The target is an SRPBCC family protein from Bacteroidota.

Target sequence: MEKFTSKITRAKCPAQLIYNRFESLEGLSSILHHEKIDHVEASRDECQIAVKGIGPIGVKVDAREPFKTLKYTSTNGKPIAFTVWLQLVEVSSQDTRIRLTLHADIPLVLRFMLKKKLQSGLDQAADQIASAFSF

Starting nanobody, numbered sequentially along its chain: QVQLVESGGGLVQPGRSLRLSCAASGYTLKGSIMAWYRQAPGKQRELVASIFNDGYAAYADSVKGRFTISRDNGKNTVYLQMNSLKPEDTAVYYCNVVGKDYWGQGTQVTVSS

Structure prediction before any mutation:
């Protein structure tokens, strides 16, 4: 089990606004616009992301701690089993700190190749979340 | 100068509906994240609903299923449809451009038998 923690990023809004966006997976289809994503099928608690070359990736919300933490876990283990935490700390109504934590079950033969890529991707995701709430 | 003007509040009985409007001037709402907040006397302002630039709407748990936020970019206006109103919804309602310090004077909603 490999563990990754993103850099801390910031948004000029209350934690509740960020939490409310991401506590339902139904919002993912409207923001997942990528040429490699065929479609996203989502409900409040679960989604399936059809990715070209990989197939469906299943994700569910495993735990909700209001305005503080959202925990997501893989449902089908493809391409690897993972758990992601979106962690929020509200410093003020105009300053919320954001951190992502990833636990991933990376096959031993792929660990060296994927570690840096997953860390960099996690940092980029934290940046993207912060920028979506920073106008 | 940026102005946000909330309207549509009033005194209503429990179970009734109201529709709030927030008209903006001096600022184009298209592409922004808009939010409705409310503040009851002696309480802190709380987030009620938000609508994102992609049209996704999110709500506080206390109003889910009863309130609907929407926007009309052509009229530069954001709405809050409030159904099945409860006494606990009594507050001054404000709209806000998220990430900016742009607030109106608010519109009073009073729900009382």
């Amino acid at each position: 089990m490999e563990k990754f923690t993103s850099k801390i990023t910031r948004a000029k809004c209350p934690a509740q606004l960020i939490y409310n966006r991401f506590e339902s997976l139904e919002g993912l289809s409207s923001i997942l616009h990528h040429e490699k994503i065929d479609h996203v099928e989502a409900s409040r608690d679960e989604c399936q992301i059809a990715v070209k070359g990989i197939g469906p990736i299943g994700v569910k919300v495993d735990a909700r701690e209001p305005f503080k933490t959202l925990k997501y876990t893989s449902t089908n283990g493809k391409p690897i089993a993972f758990t992601v935490w979106l962690q929020l700390v509200e410093v003020s109504s105009q300053d919320t700190r954001i951190r992502l934590t990833l636990h991933a079950d990376i096959p031993l033969v792929l660990r060296f190749m994927l570690k840096k890529k997953l860390q960099s991707g996690l940092d980029q995701a934290a940046d993207q979340i912060a920028s979506a709430f920073s106008f | 100068q940026v102005q946000l003007v909330e309207s549509g509040g009033g005194l209503v009985q429990p179970g009734r509906s109201l529709r709030l409007s927030c008209a903006a001037s001096g600022y184009t709402l298209k592409g922004s994240i808009m939010a409705w907040y409310r503040q009851a006397p002696g309480k802190q302002r709380e987030l009620v609903a938000s609508i994102f630039n992609d049209g996704y709407a999110a709500y506080a748990d206390s109003v889910k299923g009863r309130f609907t936020i929407s926007r009309d970019n052509g009229k530069n206006t954001v709405y809050l449809q409030m159904n099945s109103l409860k006494p606990e919804d009594t507050a001054v309602y404000y709209c806000n451009v998220v990430g900016k310090d742009y607030w109106g004077q608010g519109t009073q909603v009073t729900v009382s038998s």

All structures and binding outcomes described here are computed predictions, and none comes from a laboratory measurement.

Trial 1 makes Y56→F in CDR2 of the starting nanobody, which serves as the reference until a variant outscores it. Y56 lies against target R21 and G27. The mutation is predicted to be harmful. The pose shifts, and F56 keeps R21 but trades G27 for target F133. Since only a hydroxyl is removed, that group may help seat the ring, although it has no evident hydrogen bond partner.

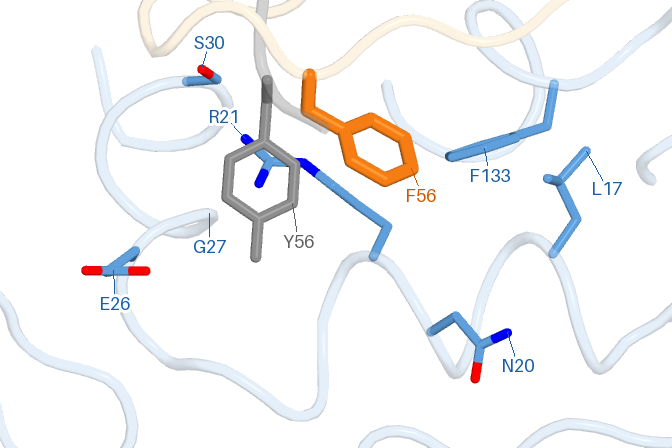
Y56→F near target R21, G27 and F133, with the old side chain gray, the new one orange and target residues blue. Here and below, any dashes link polar atoms that lie close in one sampled model; the discussion ignores those that don't recur across predictions.

Trial 2 combines G31→N/I33→W/Y56→F/G99→L. In CDR1, G31 grazes target F135 and I33 rests on target F133. Y56 covers target R21 and G27, while G99 in CDR3 just reaches target K12. The variant scores far below the reference, and no reliable pose emerges. Three positions gain bulk, so crowding is plausible, but no single mutation can be blamed.

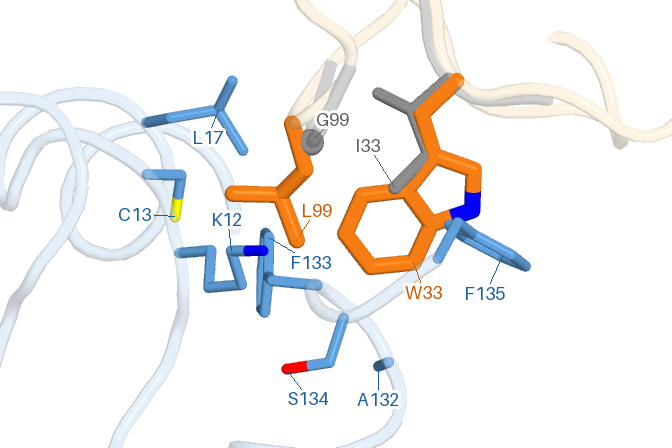
I33→W and G99→L overlaid on the earlier design's pose, near target K12, F133 and F135.

Trial 3 tests L29→I/N53→S/A58→D/G99→A. L29 has no lasting contact with the target, N53 and G99 brush target F135 and K12 respectively, and A58 sits against target N20. Predicted binding is much weaker, and the nanobody cannot be placed with confidence. A charge at the close contact with N20 could be costly, though the other mutations may matter as much.

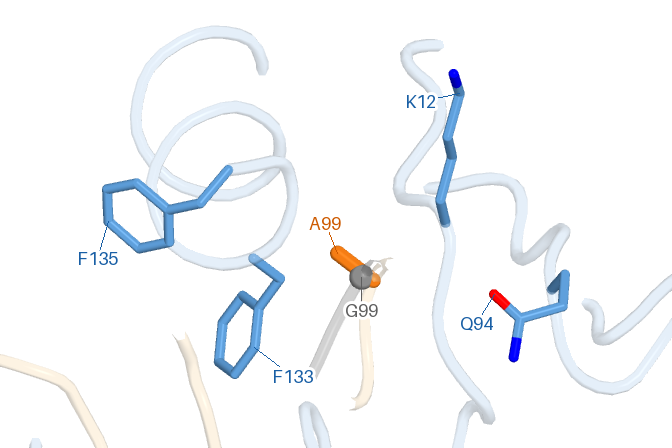
G99→A with target K12, Q94, F133 and F135.

Trial 4 makes Y56→L, replacing the ring that lies on target R21 and G27. This is far inferior by the score and yields no dependable pose. Leucine is hydrophobic but shorter and branched, which suggests that the site needs a flat ring to spread over the arginine and the exposed backbone at glycine.

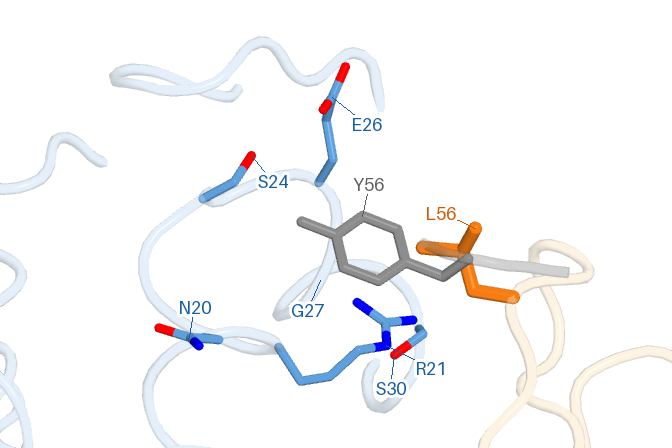
Y56→L with target N20, R21, G27 and S30.

In trial 5, K100→S shortens a CDR3 lysine that only skims target F135. The variant scores below the reference. The pose moves, and S100 has no consistent contact with the target. So light an original contact hardly explains the loss, and the lysine may also influence the shape of its loop.

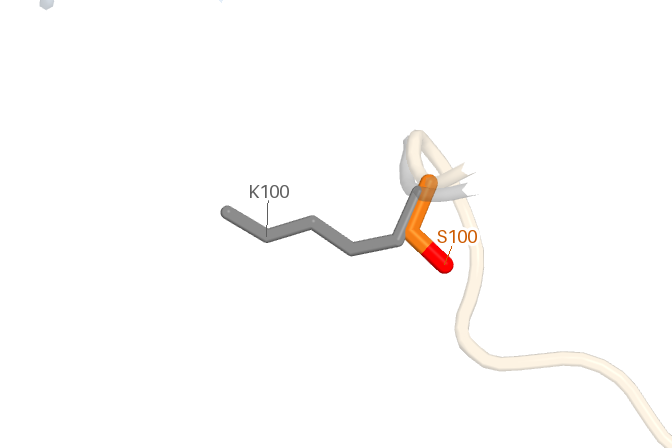
K100→S, with the old binder overlaid on the new pose and no target residue close enough to draw.

Trial 6 brings together N53→D/D54→E/Y56→F/V98→N. N53 is at the edge of target F135, and D54 forms a salt bridge with target R21 and a hydrogen bond to target S30. Y56 lies on target R21 and G27, and V98 on target L17. The set is predicted to be very harmful, leaving the binding mode uncertain. Lengthening the acid could misalign its bonds and asparagine is a poor partner for leucine, but neither effect is isolated.

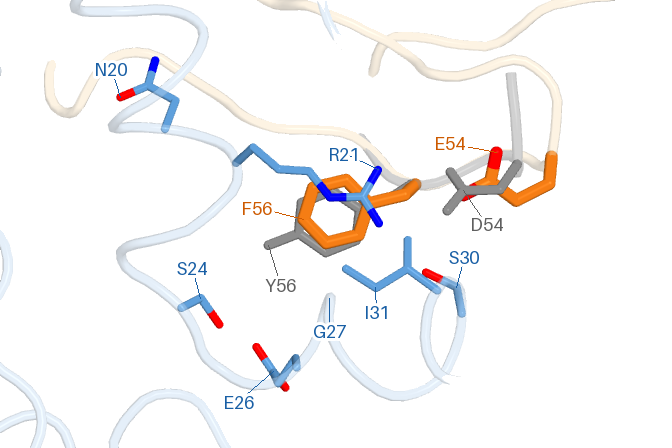
D54→E and Y56→F overlaid on the earlier design's pose, near target R21, G27 and S30.

Trial 7 makes F52→Y in CDR2, where the phenylalanine nestles among target L17, R21 and F133. Predicted binding is stronger, and this variant becomes the reference. Y52 keeps all that packing and adds a hydrogen bond to the backbone of target L17. The pose also adjusts, bringing V98 against target F135. The likely benefit is that the hydroxyl finds a polar partner without sacrificing the ring's hydrophobic fit.

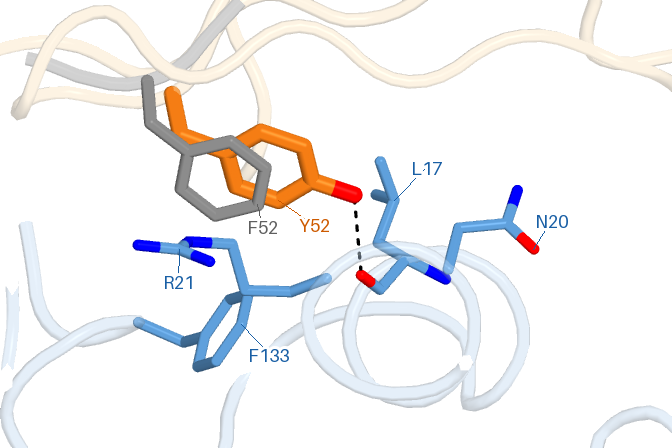
F52→Y with target L17, N20, R21 and F133.

Trial 8 tries G99→A alone. In the current reference, this glycine makes only glancing contact with target K12, Q94 and F135. The mutation is predicted to be helpful and is carried forward. A99 settles against target S134 and F135, and binder D101 now meets target Q94, while V98 loses F135. The methyl group probably fills a small gap and may also stiffen CDR3. The same mutation was part of trial 3, showing that a poor combination can hide a useful change.

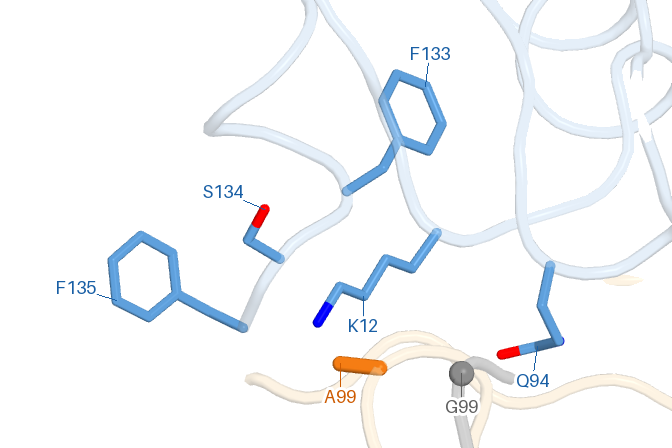
G99→A with target Q94, F133, S134 and F135.

Trial 9 makes Y52→R, replacing the tyrosine that bonds to the backbone of target L17 and contacts L17, R21 and F133. The variant scores far below the reference, with no trustworthy pose. Arginine removes the ring and would put a positive charge beside target R21, so lost packing and repulsion are both likely costs.

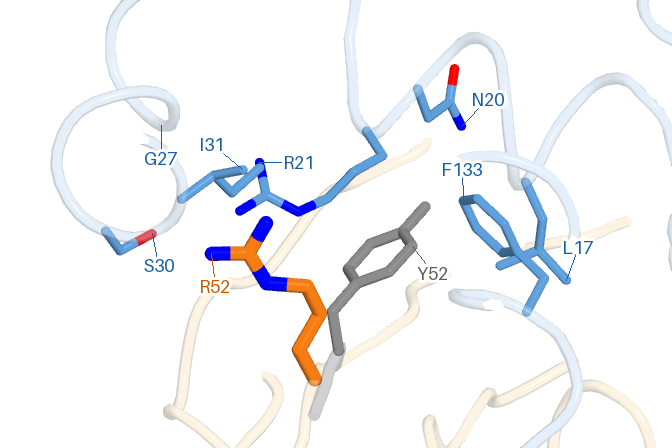
Y52→R overlaid on the earlier design's pose, near target L17, R21 and F133.

Trial 10 gives the same tyrosine, with its hydrogen bond and its packing on target L17, R21 and F133, the opposite charge through Y52→D. The result is inferior by the score. D52 forms a salt bridge with target R21, but the ring's contacts vanish, and binder D54 loses its bonds to target R21 and S30. The two acids appear to compete for one arginine, so the new bridge merely replaces an existing one.

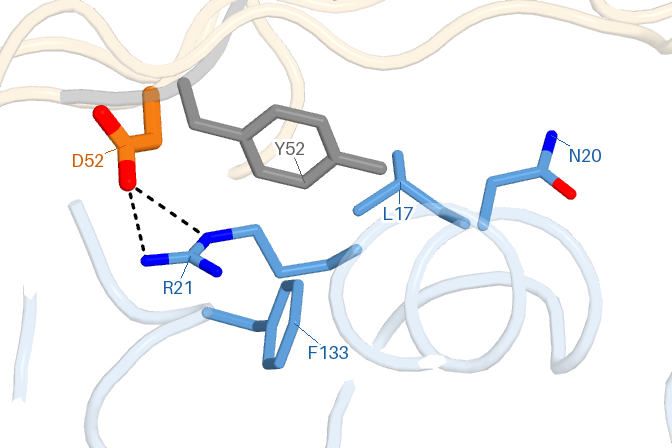
Y52→D with target L17, N20, R21 and F133.

Trial 11 tests S32→D/Y56→N/V98→A/D101→N. S32 lightly touches target F135, and Y56 covers target R21 and G27. V98 rests on target C13 and L17, and D101 on target Q94. Predicted binding is much weaker. D32 makes no stable contact, N56 retains only R21, and N101 stays on Q94. A98 has a backbone hydrogen bond to Q94 but loses the valine's packing. Shrinking positions 56 and 98 plausibly gives up too much buried surface, though their shares cannot be separated.

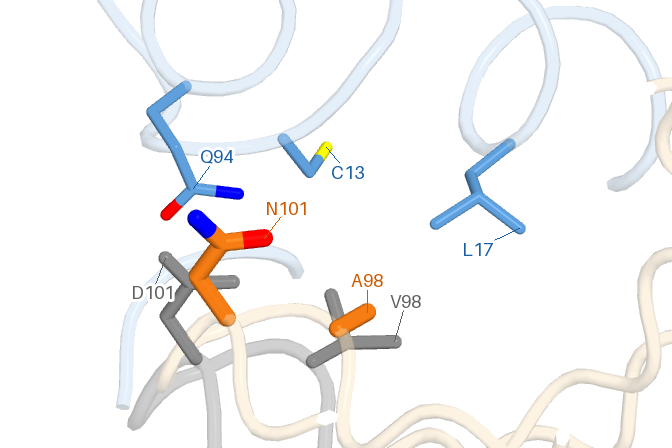
V98→A and D101→N with target C13, L17 and Q94.

Trial 12 combines G31→L/I33→V/A58→N/D101→N. G31 has no regular contact in this reference, while I33, A58 and D101 lie against target F133, N20 and Q94 respectively. The variant is superior by the score and becomes the reference. L31 reaches target F135, and N58 hydrogen bonds to both the side chain and backbone of target N20. V33 and N101 preserve their predecessors' contacts. Elsewhere, V98 gains a backbone hydrogen bond to target Q94, and A99 reaches target F133. Pairing leucine with an aromatic ring and one amide with another makes chemical sense, but the credit belongs to the whole set.

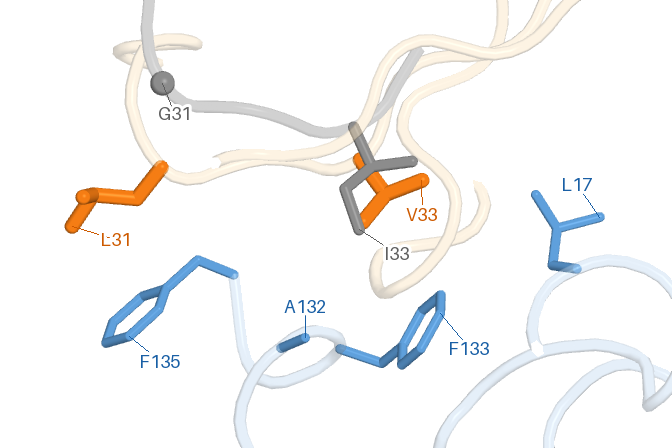
I33→V and G31→L with target L17, A132, F133 and F135.

Trial 13 makes Y56→E, putting an acid in place of the ring on target R21 and G27. It is predicted to be very harmful. E56 forms a salt bridge with target R21 and a hydrogen bond to target S30, and V33 gains a backbone bond with target F135. However, Y52 slips off target L17 and A99 off target F133, while binder K64 moves away from the like charge of target R44. Binder D54 already engages R21 and S30, so a second acid probably adds too little to repay the lost packing.

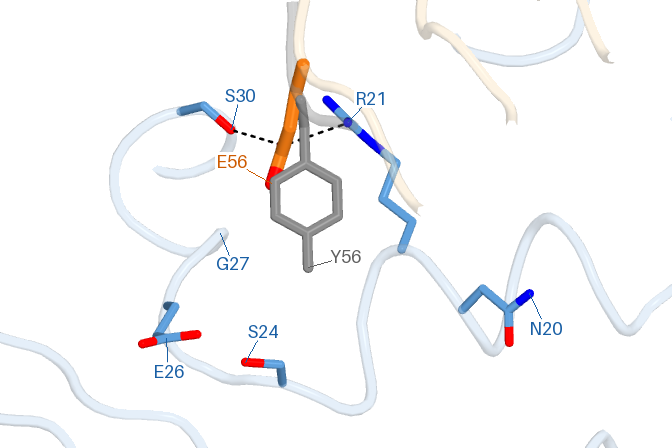
Y56→E with target R21, G27 and S30.

Trial 14 tests V33→M/V98→W/A99→M/K100→L. V33 touches target F133, and V98 fits among target C13, L17 and F133 with its backbone bonded to Q94. A99 lies along target F133 to F135, and K100 now rests on F135. The variant scores far below the reference and has no well-defined pose. Enlarging three closely packed side chains may overfill the interface, however hydrophobic the replacements are.

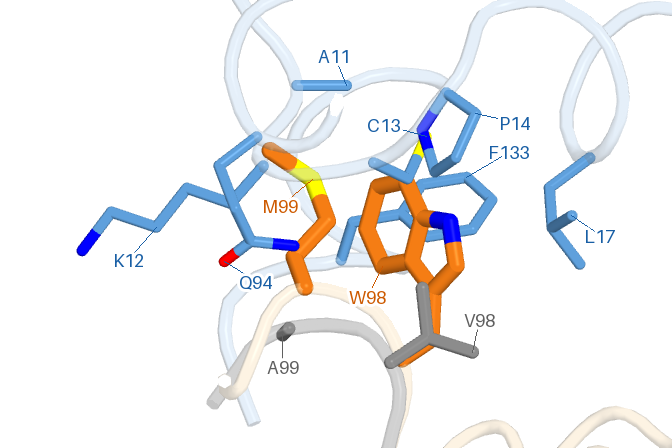
V98→W and A99→M overlaid on the earlier design's pose, near target C13, L17, Q94 and F133.

Trial 15 applies S32→G/Y56→W/V98→L/N101→R. S32 grazes target F135, Y56 lies on target R21 and G27, V98 contacts target C13, L17, Q94 and F133, and N101 also meets Q94. Predicted binding is far weaker, and the placement of the nanobody is unresolved. The larger residues may not fit and glycine may loosen CDR1, but the cause remains open.

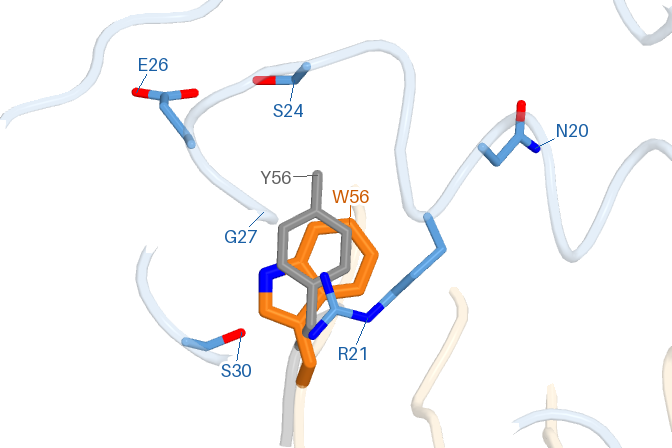
Y56→W with target N20, R21, G27 and S30.

Trial 16 makes Y27→F in the binder's CDR1, at a tyrosine that just reaches target F135. The mutation is predicted to be harmful. F27 has no persistent target contact, A99 loses target F133, and K64 is no longer near target R44. The hydroxyl may help organize the loops indirectly, though the contacts do not establish this.

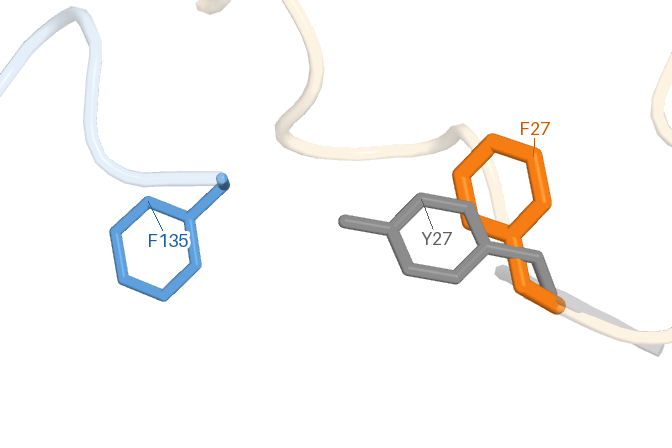
Y27→F with target F135.

Trial 17 combines S32→W/D54→T/Y56→E/V98→Y. S32 brushes target F135, D54 bonds to target R21 and S30, Y56 covers target R21 and G27, and V98 contacts target C13, L17, Q94 and F133. The variant is far inferior by the score, and no credible pose is found. It includes Y56→E, already costly alone, while removing the D54 charge and adding two large rings, any of which could contribute.

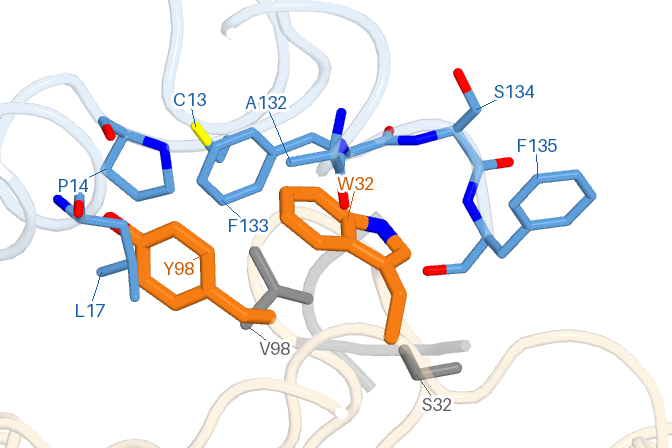
V98→Y and S32→W overlaid on the earlier design's pose, near target C13, L17, F133 and F135.

The best design overall comes from trial 12 and carries G31→L/I33→V/F52→Y/A58→N/G99→A/D101→N. It scores far above the starting nanobody, and its interface is predicted with confidence.

Final sequence: QVQLVESGGGLVQPGRSLRLSCAASGYTLKLSVMAWYRQAPGKQRELVASIYNDGYANYADSVKGRFTISRDNGKNTVYLQMNSLKPEDTAVYYCNVVAKNYWGQGTQVTVSS

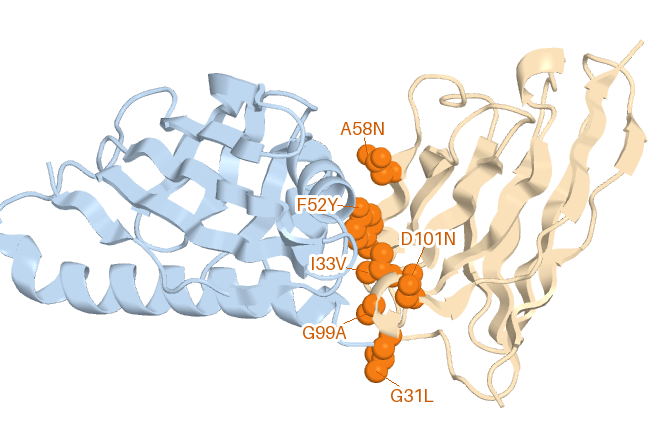
The final complex, with the target pale blue, the binder pale orange and side chains that differ from the start as orange spheres.

The predictions favor a binder that covers target L17, R21 and F133 with an aromatic ring, preferably Y52, whose hydroxyl can also reach the L17 backbone. Beside it, they favor Y56 over target R21 and G27, and a single acid, D54, for target R21 and S30. N58 offers a matching amide to target N20, and framework L47 rests on target Q16.

Around the target's C-terminal residues, compact side chains appear to suit best: V33 on F133, V98 among C13, L17 and F133, and A99 along F133 to F135. Binder L31 and K100 flank target F135, while N101 and the V98 backbone meet target Q94. Support for L31, V33, N58 and N101 comes only from their joint result.

The predictions argue against trading either CDR2 tyrosine for a charge, even one that forms a salt bridge, and against removing the hydroxyls of binder Y56 and Y27 or shortening K100. Bulky residues at binder positions 33, 98 and 99 also look unfavorable, although they are tested only in combinations.